# Reading an antibody interface with a DUF3263 protein

The target is a DUF3263 domain-containing protein from Microbacterium: MPTVPDLFAFENSHPRHTSHKEALIFDELGLRPARYYQLLRHAVMSAEGWALDPMLCRRVLSREAA

The starting binder is an antibody Fv: VH: QITLKESGPTLVKPTQTLTLTCTVSGFSLTEVLINWIRQPPGKALEWLGVIFPDDSKAYNAAFMSRLTITKDNSKNQVVLTMNNMDPVDTATYYCARIDLTGGIFGLGYWGQGTLVTVSS VL: DIQMTQSPSSLSASVGDRVTITCKASQDISEFLAWYQQKPGKAPKLLIYDASKRATGVPDRFSGSGYGTDFTFTISSLQPEDIATYFCQQDFPMPSTFGQGTKLEIK

The site is mostly helical, with nonpolar side chains such as Met45, Trp50 and Leu61 alongside the charged Arg58. Binder residues are marked HC (heavy chain) or LC (light chain), and unmarked residues belong to the target. Numbering is sequential along each chain. All structures and binding effects here are inferred by computation, and none is measured.

Each variant is compared with the parent sequence, meaning the best design so far.

## 1. HC K57T

HC Lys57, in CDR-H2, only grazes Ala47. What does a shorter, uncharged threonine do?

Prediction: The variant comes out level and is not kept. Threonine also just brushes Ala47, suggesting that neither side chain contributes much.

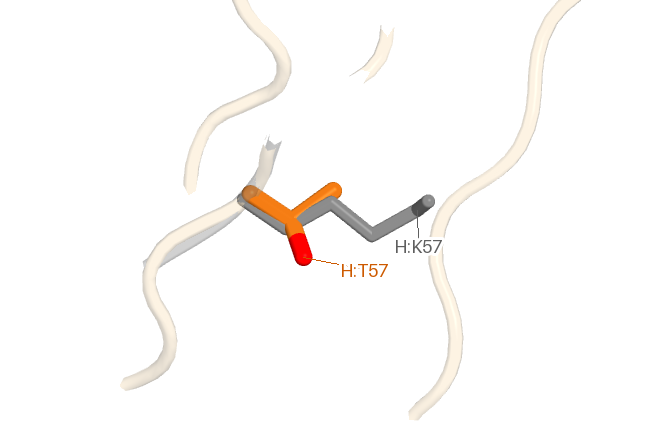
HC K57T, with no target residue near enough to draw; close-ups show old side chains in gray, new ones in orange and target residues in blue. Dashes in these pictures mark polar contacts in a single prediction; the text follows the consensus of the predictions, so the two can differ.

## 2. HC T101E and LC D50L

HC Thr101, in CDR-H3, skims Arg41, Met45 and Ala65, while LC Asp50, in CDR-L2, forms a salt bridge with Arg58. What follows from adding one negative charge and removing another?

Prediction: The pair falls far behind. Neither new residue holds a steady contact, and packing shifts elsewhere. Losing the charge near Arg58 may matter, but either substitution could be responsible.

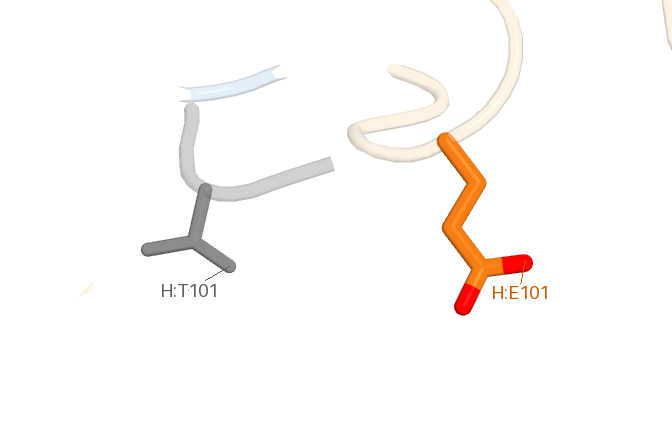
HC T101E, with the old binder laid onto the new pose and no target residue near enough to draw.

## 3. HC E31I

HC Glu31, in CDR-H1, lightly touches Arg41 and Met45. How does a nonpolar isoleucine fare?

Prediction: It comes out far behind. Its own contacts stay faint, but HC Leu100 loses its packing against Met45, Trp50 and Leu61, so the cost may be indirect.

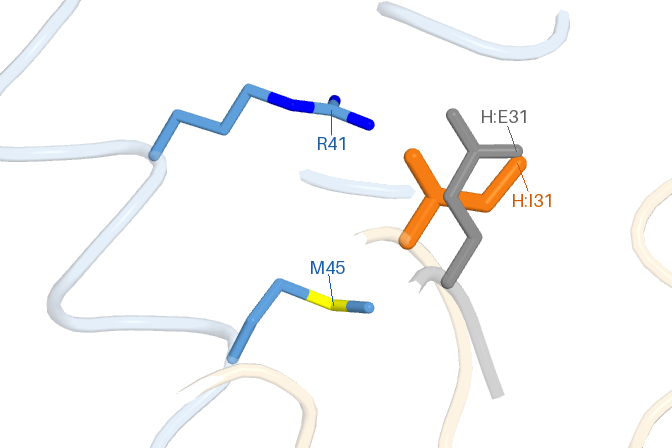
HC E31I with target Arg41 and Met45.

## 4. HC F52Y

HC Phe52, in CDR-H2, rests against Ser46, Ala47 and Trp50. What does adding a hydroxyl do?

Prediction: Tyrosine lands far behind the parent sequence. It meets the same residues, so the contacts do not explain the result. One possibility is that the hydroxyl sheds water without finding a hydrogen-bond partner.

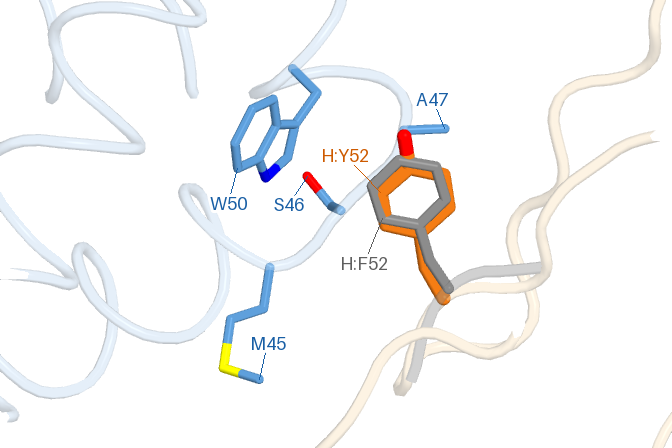
HC F52Y with target Met45, Ser46, Ala47 and Trp50.

## 5. LC D50Y

LC Asp50 pairs with Arg58. What happens with tyrosine in its place?

Prediction: The variant ends up far behind. No reliable bound arrangement emerges, so new contacts cannot be read. A bulky, neutral ring may be a poor replacement for a small acid beside arginine.

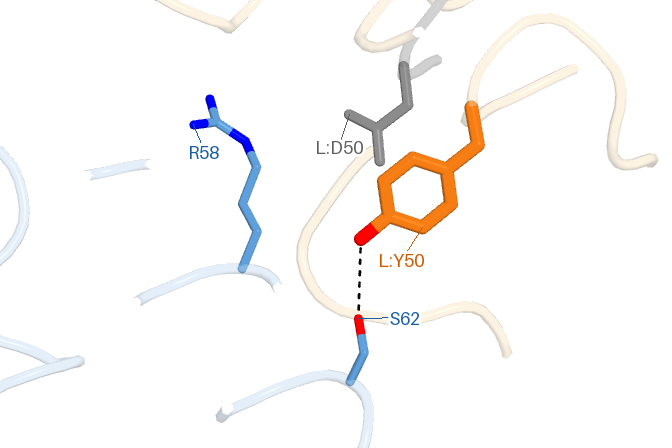
LC D50Y with target Arg58 and Ser62.

## 6. HC F52W

HC Phe52 covers Ser46, Ala47 and Trp50. How does the larger tryptophan compare?

Prediction: It comes out about even, and the parent sequence stays. Tryptophan keeps those contacts and adds Met45, but HC Pro53 leaves Met45, HC Asp54 leaves Ser46, and HC Ser56 loses its hydrogen bond to the Ala47 backbone. The gain and losses plausibly cancel.

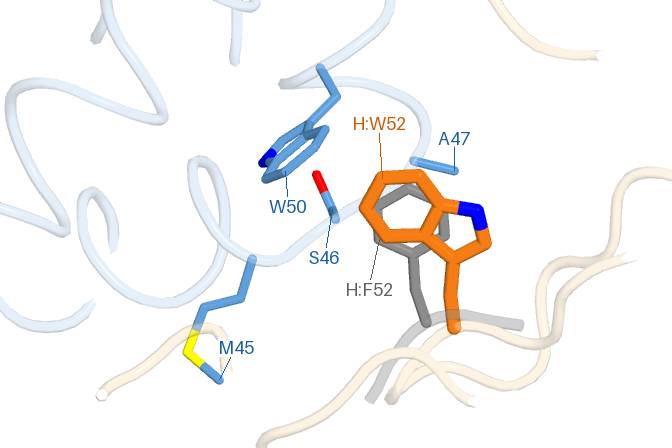
HC F52W with target Met45, Ser46, Ala47 and Trp50.

## 7. LC F32Y and LC F92A

LC Phe32, in CDR-L1, lies against Pro54, Met55 and Arg58, and LC Phe92, in CDR-L3, against Trp50 and Pro54. What if the first ring gains a hydroxyl and the second is removed?

Prediction: The pair draws level and is not carried forward. Tyrosine keeps Met55 and Arg58, while alanine makes only glancing contacts. Gains elsewhere may compensate, including LC Met94 against Ala51 and a backbone hydrogen bond from LC Asp91 to Arg58.

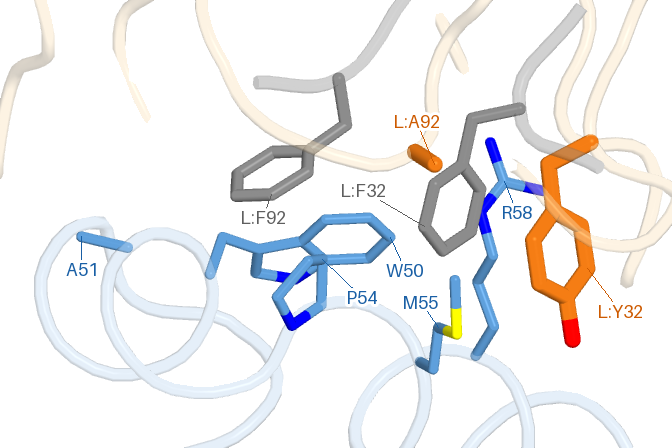
LC F32Y and LC F92A with target Trp50, Ala51, Pro54, Met55 and Arg58.

## 8. HC F52S and LC F32M

HC Phe52 meets Ser46, Ala47 and Trp50, while LC Phe32 meets Pro54, Met55 and Arg58. How do serine and methionine serve in their places?

Prediction: This variant comes out far behind, with no dependable placement on the target. Removing both rings probably costs packing, though their shares cannot be separated.

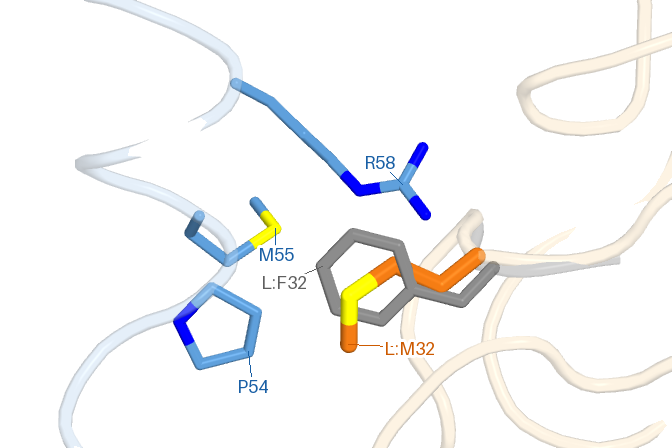
LC F32M with target Pro54, Met55 and Arg58.

## 9. HC G102S

HC Gly102, in CDR-H3, just reaches Ala65. What does a small polar side chain change?

Prediction: Serine comes out ahead and joins the parent sequence. It still only grazes Ala65, while HC Glu31 now settles against Met45. The contacts explain little, but serine may restrain a loop that glycine leaves flexible.

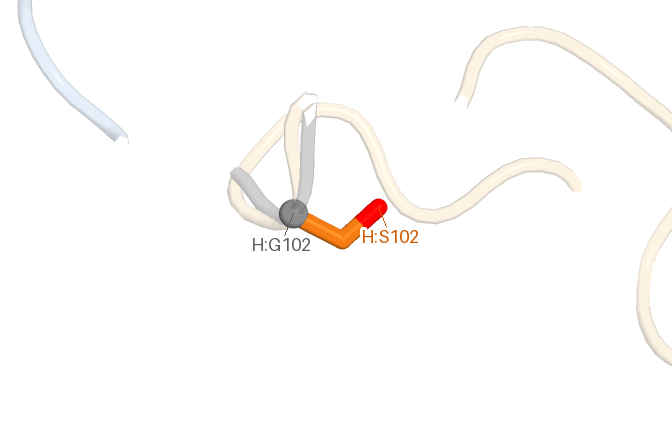
HC G102S, with no target residue near enough to draw.

## 10. HC D54P

HC Asp54, in CDR-H2, now sits against His42 and Ser46. What does proline do here?

Prediction: It puts the variant far behind. Proline keeps both contacts and adds Met45, so lost packing is no explanation. Its rigid backbone or lack of charge may suit the loop poorly.

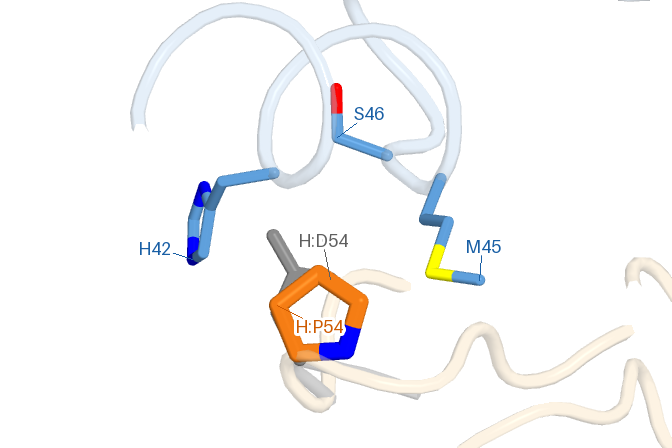
HC D54P with target His42, Met45 and Ser46.

## 11. LC F92L

LC Phe92 leans on Trp50 and Pro54. How does the smaller leucine compare?

Prediction: The variant moves ahead and becomes the parent sequence. Leucine keeps only Pro54, but LC Met94 reaches Trp50, HC Phe52 reaches Met45, and LC Asp91 adds a backbone hydrogen bond to Arg58. Leucine may let its neighbours settle while retaining packing that alanine lacks. The LC Asp50 salt bridge disappears, so that bridge itself seems dispensable.

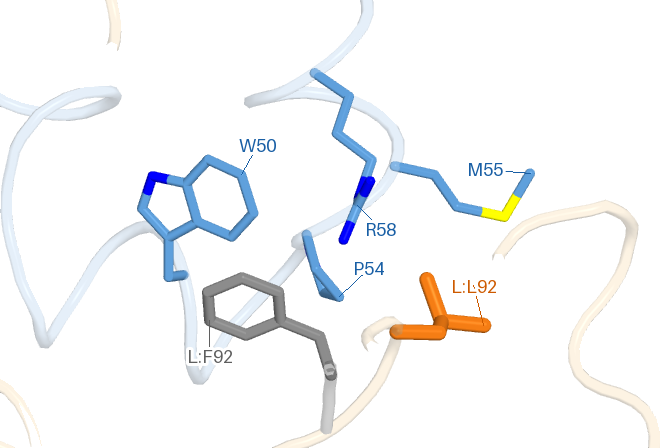
LC F92L with target Trp50, Pro54, Met55 and Arg58.

## 12. HC F52R and HC F105M

HC Phe52 now spans Met45, Ser46, Ala47 and Trp50, and HC Phe105, in CDR-H3, touches Trp50, Arg58 and Leu61. What comes of using arginine and methionine?

Prediction: Together they fall far behind, and the binder's position becomes uncertain. A charge may be ill suited to this largely nonpolar patch, but neither substitution is tested alone.

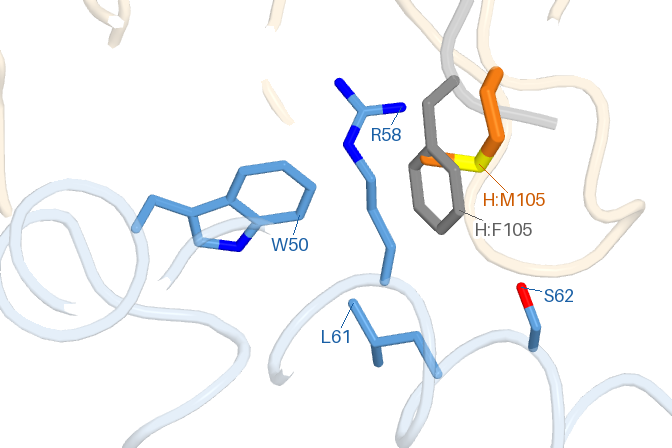
HC F105M, laid onto the earlier design's pose, with target Trp50, Arg58, Leu61 and Ser62.

## 13. HC F105W and LC L92I

HC Phe105 contacts Trp50, Arg58 and Leu61, and LC Leu92 contacts Pro54. What do a larger ring and a differently branched side chain do?

Prediction: The result is about level, leaving the parent sequence unchanged. Both positions keep their partners, tryptophan hydrogen-bonds to Ser62, isoleucine reaches Arg58, and the LC Asp50 bridge returns. These gains may be offset as LC Asp91 loses its backbone hydrogen bond and LC Met94 leaves Ala51.

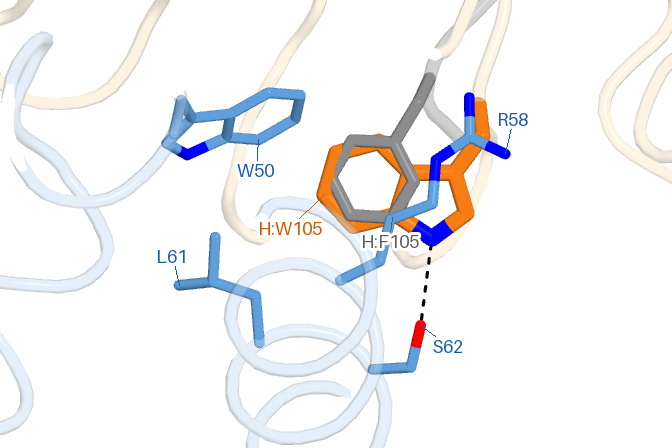
HC F105W with target Trp50, Arg58, Leu61 and Ser62.

## 14. HC E31I and HC L33M

HC Glu31 now forms a salt bridge with Arg41 and rests on Met45, while HC Leu33, also in CDR-H1, has no stable target contact. How do isoleucine and methionine fare together?

Prediction: The pair comes out ahead, and both are kept. Isoleucine only brushes Met45, but HC Met33 and HC Leu100 both gain packing against Trp50. Since HC E31I alone falls far behind in variant 3, methionine is a plausible source of the gain. However, it is never tested alone, and the parent sequence has also changed.

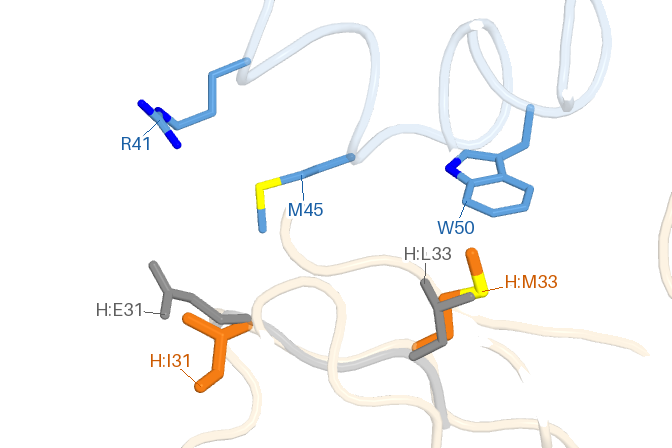
HC E31I and HC L33M with target Arg41, Met45 and Trp50.

## 15. HC S56Y

HC Ser56, in CDR-H2, touches Ala47 and hydrogen-bonds to its backbone. What happens when tyrosine supplies the hydroxyl?

Prediction: The variant comes out far behind. Tyrosine still touches Ala47, but the hydrogen bond passes to HC Asp54, which leaves His42. HC Phe52 and HC Pro53 both lose Met45, suggesting that the ring displaces the loop.

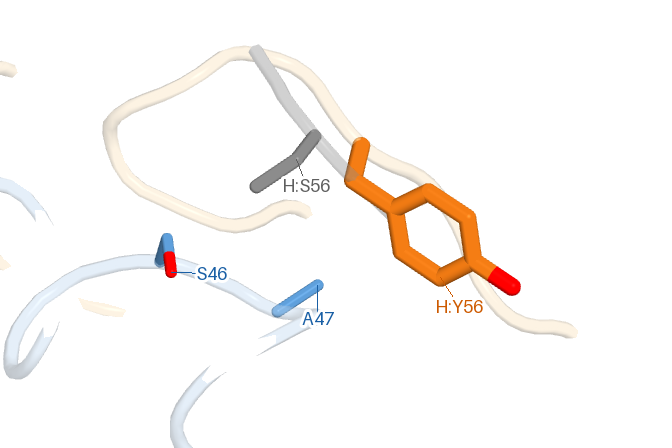
HC S56Y with target Ser46 and Ala47.

## What this target wants from a binder

The best design carries HC E31I, HC L33M, HC G102S and LC F92L. It comes out far ahead of the start in the prediction, with a confidently modelled interface.

Its sequence is: VH: QITLKESGPTLVKPTQTLTLTCTVSGFSLTIVMINWIRQPPGKALEWLGVIFPDDSKAYNAAFMSRLTITKDNSKNQVVLTMNNMDPVDTATYYCARIDLTSGIFGLGYWGQGTLVTVSS VL: DIQMTQSPSSLSASVGDRVTITCKASQDISEFLAWYQQKPGKAPKLLIYDASKRATGVPDRFSGSGYGTDFTFTISSLQPEDIATYFCQQDLPMPSTFGQGTKLEIK

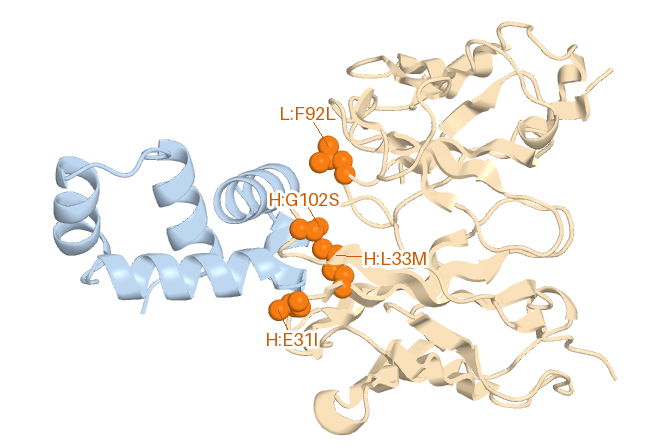
The final complex, with the target in pale blue, the binder in pale orange and side chains that differ from the start as orange spheres.

The predictions favor surrounding Trp50 with nonpolar side chains: HC Met33, HC Phe52, HC Leu100, HC Phe105 and LC Met94, which between them also cover Met45, Ala47, Ala51 and Leu61. Arg58 is met by the acidic LC Asp91 and the rings of LC Phe32 and HC Phe105. A medium-sized leucine at LC 92 suits Pro54, a small hydrogen-bonding serine at HC 56 suits the Ala47 backbone, and serine is preferred to glycine at HC 102.

At HC 52, the predictions tolerate tryptophan but disfavor tyrosine. They also argue against proline at HC 54, tyrosine at HC 56 or LC 50, HC E31I on its own, and removing the HC Phe52 ring together with that of LC Phe32 or HC Phe105.